# Fitting a helical minibinder to a DUF6879 domain

A methionine at the very start of the target's chain sits amid the binding site, where two helices of a 72-residue minibinder meet it. The target is a DUF6879 domain-containing protein from Actinomycetes.

Target sequence: MQLLLNGAFEATFRSFERSAFHLEVADVYDIAEESEPIRRYLAGEPDDFAWQEPWLDLIRRTTATGRSVRRLRVVTVPHGLYTRWLLSVSHLNVDAGERIRWLPRDDLNGLPVTADDFWIFDDRRVVFTLVAPDGSFTAGAATEDPAIVGHCARVRDALWPRAVPHEDYVRP

Starting binder: DVEEQIEEIAEELLEEVREERDEETANEALDEFIERLKEILEENGVDLDEVLDRALSYVLRKAFEWLAELEQ

In silico complex, binder last:
Amino acid sequence: MQLLLNGAFEATFRSFERSAFHLEVADVYDIAEESEPIRRYLAGEPDDFAWQEPWLDLIRRTTATGRSVRRLRVVTVPHGLYTRWLLSVSHLNVDAGERIRWLPRDDLNGLPVTADDFWIFDDRRVVFTLVAPDGSFTAGAATEDPAIVGHCARVRDALWPRAVPHEDYVRP
Amino acid sequence: DVEEQIEEIAEELLEEVREERDEETANEALDEFIERLKEILEENGVDLDEVLDRALSYVLRKAFEWLAELEQ
């Protein structure tokens, strides 16, 4: 297990060959770059999404090579502010080639979920994403241990078919 | 019992991280924890999927808390 400091994740994301999957299990994240976009959303003000463009460009380049990027968000219903905002902007990620699905927490029905968020790359490498108790965000923990990778892959495979694609989730 | 064994191993390895206070020691301690956890679970016929997440999350969070304090 290798602890990753801020910035080391990008190198891992650039080097995967076939597939990346992200499980997100929290309803709210304290991300400084999202504070102003969320304020604009609440105020009904225009947003040019420049804050997200570096990620969207990375996703377009990644998926253009035939590599897959999937994201599953486990969310509480009724949705809080952060989730409502994400629902309003996630079409940009989908258009860039990200496959996003949503799973209401009450619909888990005993299916496995992890205590921490994780990325799994190529079914070979897992990066756990850890949030400090004070809400400040922090670092990844990377491993290629077959038992841990296998566990995370089983979690993904149990949850993904049950989750609703973004395009369907936002429809009335 | 199995939970007590897991807790004892976790605390022993976290003590090493706290004493050495460096990333390489933390990485080695986490690797040792994982291997000892697998051995305990196999010896007791416990499914790894039942306990891995909670045990690993606890140890990872403690190791990060200590390393984050050093980097401040």

Every structure here is computed, and every verdict on binding is a prediction rather than a measurement. Each trial makes one or more swaps in the template, the best binder so far, and is compared with it.

## Helix 3 and the target's helix and strands

Do L to T at position 52, D to F at position 53 and F to D at position 64 together make a weaker binder? Yes, the prediction is far weaker, and the template stays. All are in helix 3. T52 loses the hold that leucine has on the target's I148 and H151, while F53 leaves the target's T114 for F128, H151 and C152. D64 only grazes the strands that phenylalanine covers, and the binder's D49 lets go of the target's H151 and R154. Lost nonpolar contact is a plausible cause, but no single swap can be blamed.

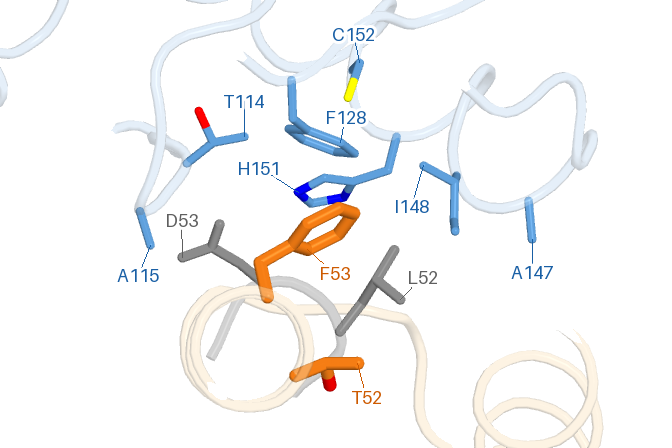
D to F at position 53 and L to T at position 52 near the target's F128, I148 and H151, with old side chains gray, new ones orange and target residues blue. In every panel, a dashed line is a polar contact in that particular model; a bond that most other predictions lack is treated as absent in the text.

Would N to H at position 27, D to Y at position 49 and L to W at position 56 disrupt binding? Yes, predicted binding is far worse, with no reliable placement on the target. In the template, which stays, N27 in helix 2 hydrogen-bonds to the backbone of the target's L3. In helix 3, D49 engages the target's H151 and R154, and L56 nestles against its M1, F128 and I148. Larger rings may not fit, though their effects cannot be separated here.

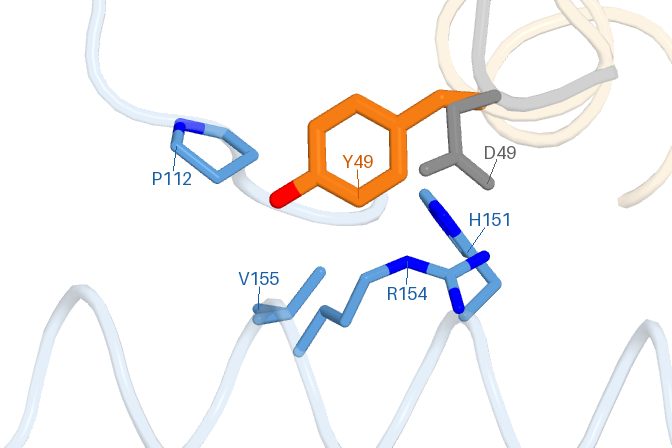
D to Y at position 49, with the target's P112, H151, R154 and V155.

What is L to Y at position 56 likely to do? The model says it diminishes binding, so leucine stays. Tyrosine still meets the target's I148 but loses M1 and F128. Its rigid, polar-tipped ring seems to suit this greasy patch less well.

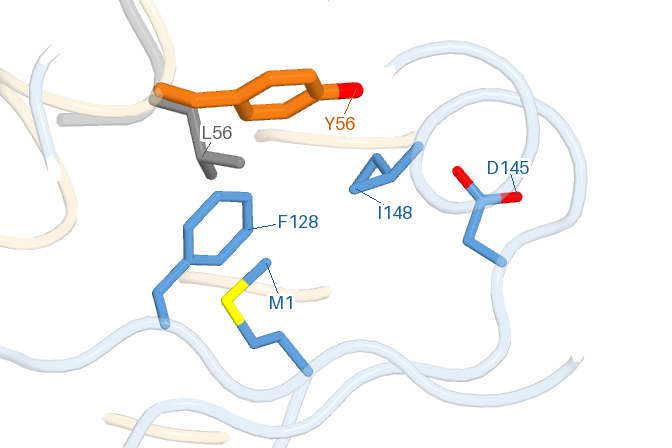
L to Y at position 56, with the target's M1, F128, D145 and I148.

What would you expect from E to R at position 71? Expect roughly unchanged binding, and the same template. At the end of helix 3, glutamate just brushes the target's L5, whereas arginine lies against its F137. The binder's D53 also gains a hydrogen bond to the target's H151, and the binder's F64 reaches V131, yet these contacts bring no clear predicted benefit.

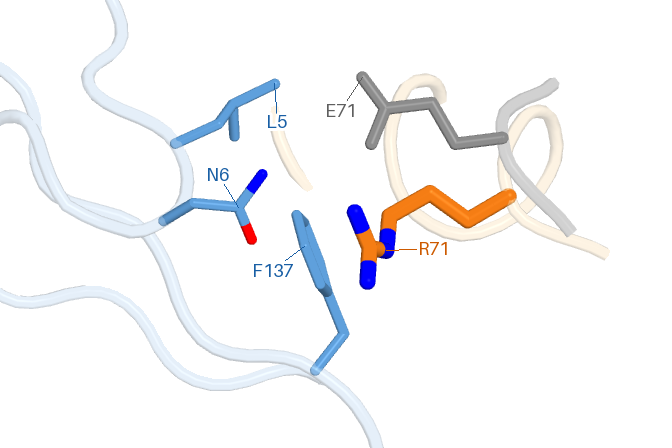
E to R at position 71, with the target's L5, N6 and F137.

Does L to K at position 52 make a weaker binder? Yes, far weaker by prediction, and the model finds no convincing way to dock it. Leucine, which stays, rests against the target's I148 and H151. Lysine probably puts a charge where a nonpolar surface is needed.

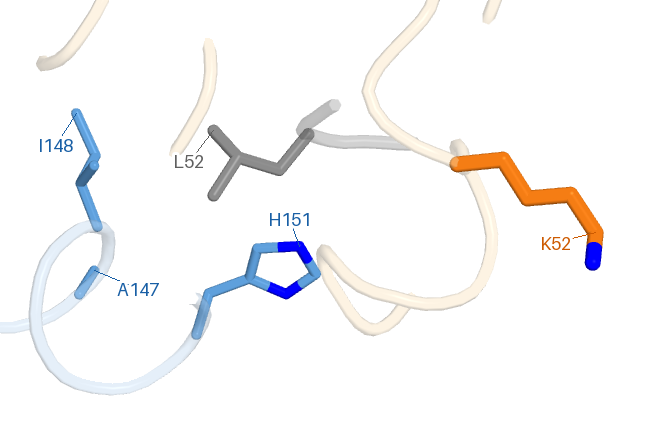
L to K at position 52, laid onto the earlier design's pose, with the target's A147, I148 and H151.

Would L to A at position 56 disrupt binding? Yes, predicted binding falls sharply and the binder's placement becomes uncertain, so the swap is dropped. Alanine is presumably too short to fill the space between the target's M1, F128 and I148. Taken with the tyrosine result, this suggests that size and shape both matter here.

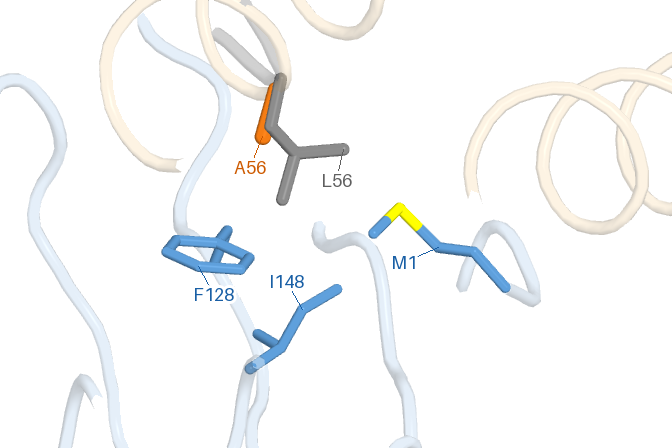
L to A at position 56, with the target's M1, F128 and I148.

What is D to R at position 49 likely to do? It is predicted to weaken binding, and aspartate stays. Aspartate hydrogen-bonds to the target's H151 and forms a salt bridge with R154. Arginine touches both but makes neither bond, and sets a positive charge beside R154. Further along, the binder's R61 loses its salt bridge to the target's D116. Giving up these polar pairings probably explains the decline.

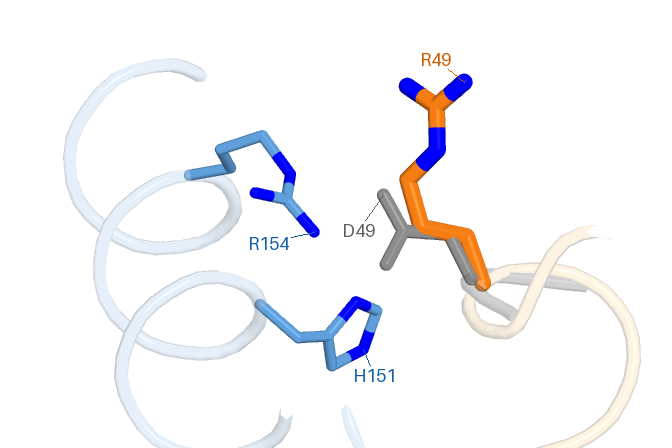
D to R at position 49, with the target's H151 and R154.

## Around the target's F137, L3 and L130

What would you expect from A to Y at position 68? Expect stronger binding, and this design becomes the template. Alanine, late in helix 3, makes no consistent contact, whereas tyrosine reaches the target's F137. The binder's F64 now meets F137 too. The added aromatic contact seems to outweigh the loss of a hydrogen bond from the binder's R61 to the backbone of the target's V131.

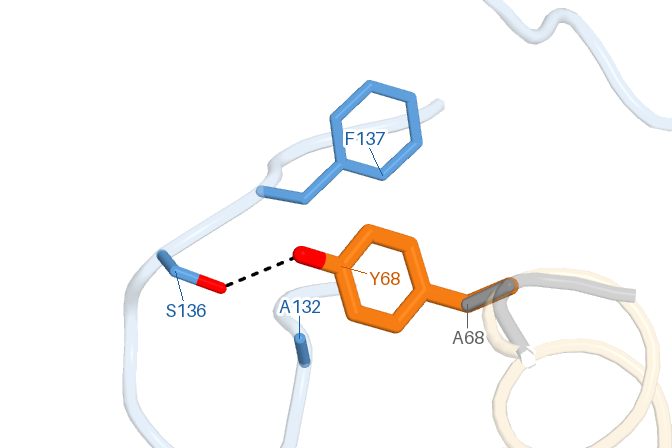
A to Y at position 68, with the target's A132, S136 and F137.

Does L to F at position 30 make a weaker binder? Yes, the prediction is weaker, and leucine stays. Either side chain reaches from helix 2 to the target's M1 and L3, but with phenylalanine the binder's I34 loses touch with M1. The larger ring may crowd an already snug fit.

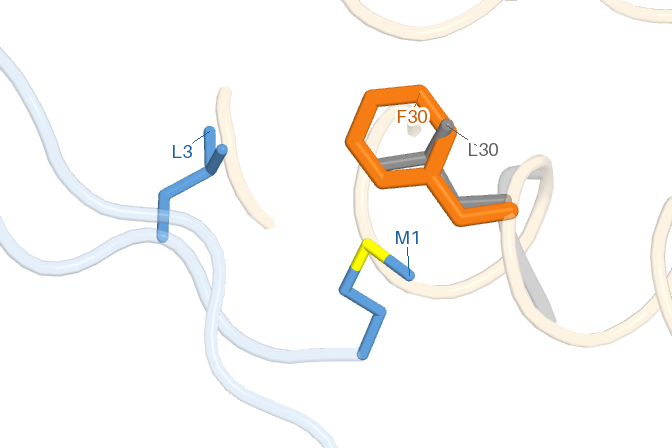
L to F at position 30, with the target's M1 and L3.

Would F to V at position 64 disrupt binding? No, it enhances predicted binding, and valine joins Y68 in the template. Phenylalanine by now spreads over the target's L5, L130, F137 and A139, while valine sits against L3 and A139. The binder's R61 regains its hydrogen bond to the backbone of the target's V131. A compact nonpolar group may let helix 3 settle better, at least with Y68 nearby.

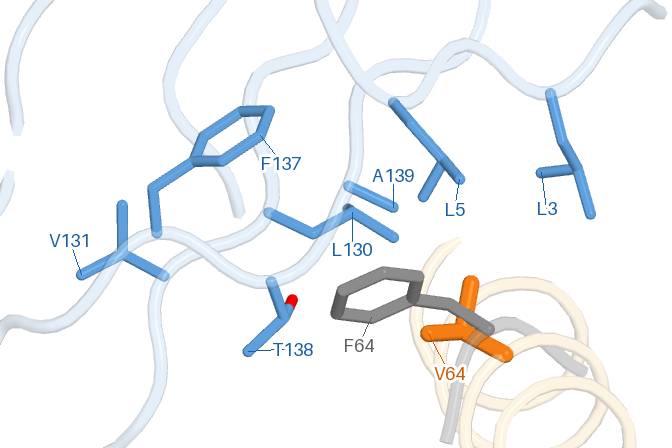
F to V at position 64, with the target's L3, L5, L130, F137 and A139.

What are E to A at position 39, R to H at position 61 and L to A at position 70 likely to do? Together they strengthen predicted binding, and all enter the template. Position 39, in helix 2, stays clear of the target, and position 70, in helix 3, loses a faint touch on the target's T138. H61 replaces arginine's salt bridge to the target's D116 with a hydrogen bond, gives up the V131 backbone and leans on L130. Histidine may suit this mixed polar and greasy spot, but the credit belongs to the set.

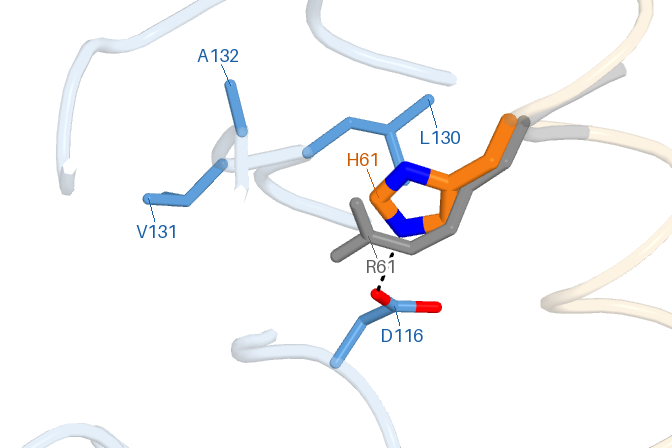
R to H at position 61, with the target's D116, L130, V131 and A132.

## The margins of the interface

What would you expect from E to V at position 23? Expect about the same binding, so the template stands. Glutamate in helix 2 lies against the target's L5, while the shorter valine only skims L3 and L5. That edge contact appears to count for little.

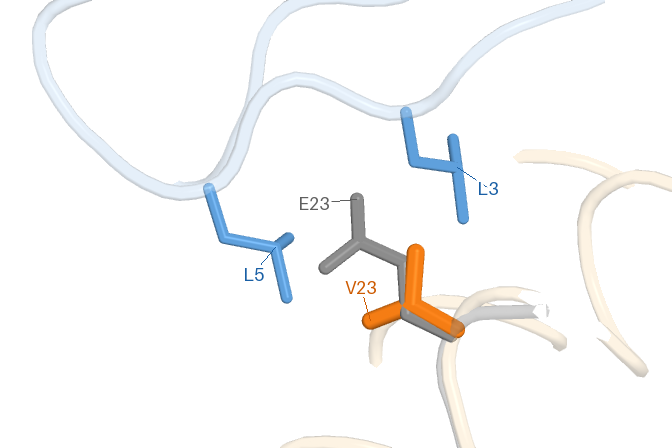
E to V at position 23, with the target's L3 and L5.

Does K to N at position 62 make a weaker binder? No, it is predicted to be about equivalent, and lysine stays. Neither side chain at this helix 3 position holds on to the target. The binder's D53 shifts its hydrogen bond from the target's H151 to the backbone of A115, apparently an even trade.

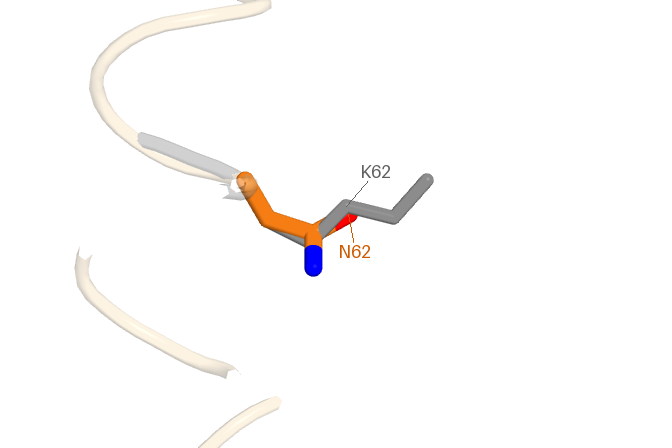
K to N at position 62, with no target residue close enough to be drawn.

Would A to M at position 26 disrupt binding? Yes, predicted binding is weaker, and alanine stays. Both residues in helix 2 only graze the target's L3. The binder's L56 and V64 gain nonpolar contacts, but its Y68, which in the current template touches the target's T138 and hydrogen-bonds to its backbone, loses that hold. This loss may matter, though the local contacts do not explain it.

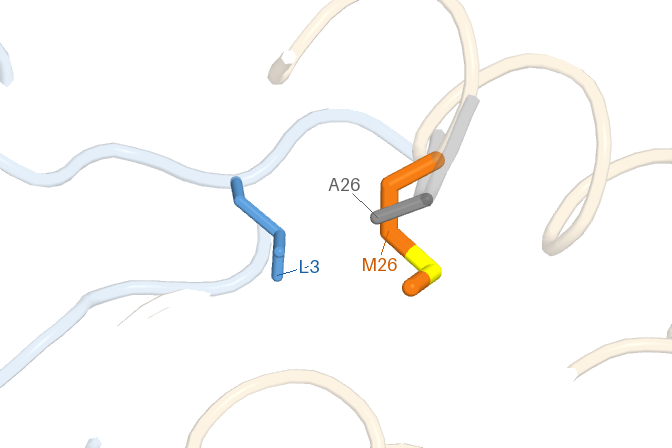
A to M at position 26, with the target's L3.

What is D to Y at position 49 likely to do on its own? The model says it diminishes binding, so aspartate stays. Tyrosine lies against the target's H151 and R154 without the hydrogen bond or salt bridge. Since neutral tyrosine and positive arginine both fall short, the missing bonds are a likelier shared cause than repulsion.

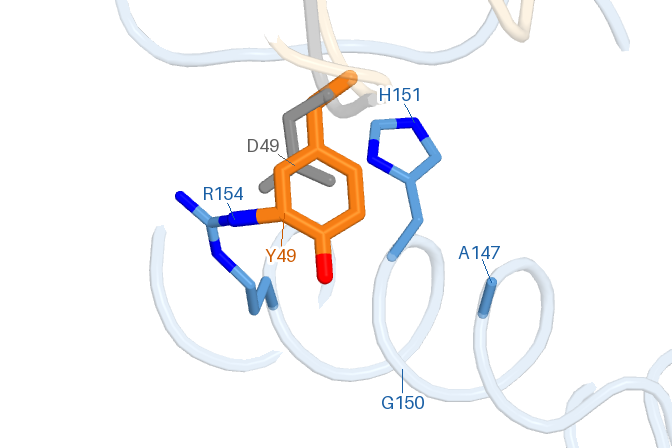
D to Y at position 49, with the target's A147, G150, H151 and R154.

## The whole interface

The best design carries A39, H61, V64, Y68 and A70. It is predicted to bind far better than the starting binder, with a confidently modelled interface.

Final binder: DVEEQIEEIAEELLEEVREERDEETANEALDEFIERLKAILEENGVDLDEVLDRALSYVLHKAVEWLYEAEQ

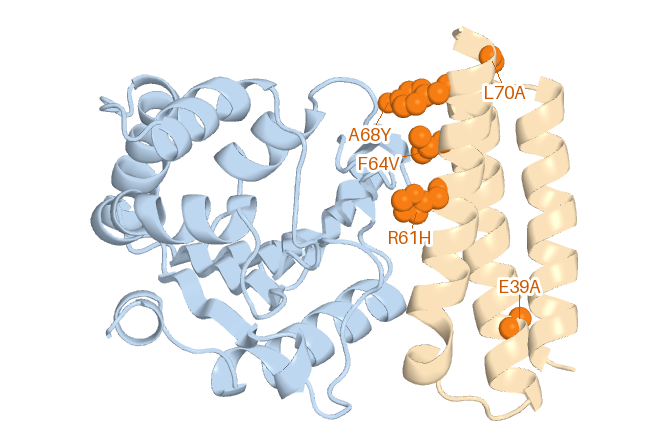
The final complex, with the target pale blue, the binder pale orange and side chains that differ from the start as orange spheres.

The predictions favor leucines at binder positions 30, 52 and 56, covering the target's M1, L3, F128, I148 and H151. They favor aspartate at 49, paired with the target's H151 and R154, and tyrosine at 68, reaching its F137 and T138 region. Alongside that tyrosine, compact valine is preferred to phenylalanine at 64. Histidine at 61 fits by the target's D116 and L130, although it is tested only with other swaps. Binder positions 23, 62 and 71 tolerate the changes tried.

The predictions argue against lysine at binder position 52, alanine or tyrosine at 56, extra bulk at 26 or 30, and giving up the acid at 49.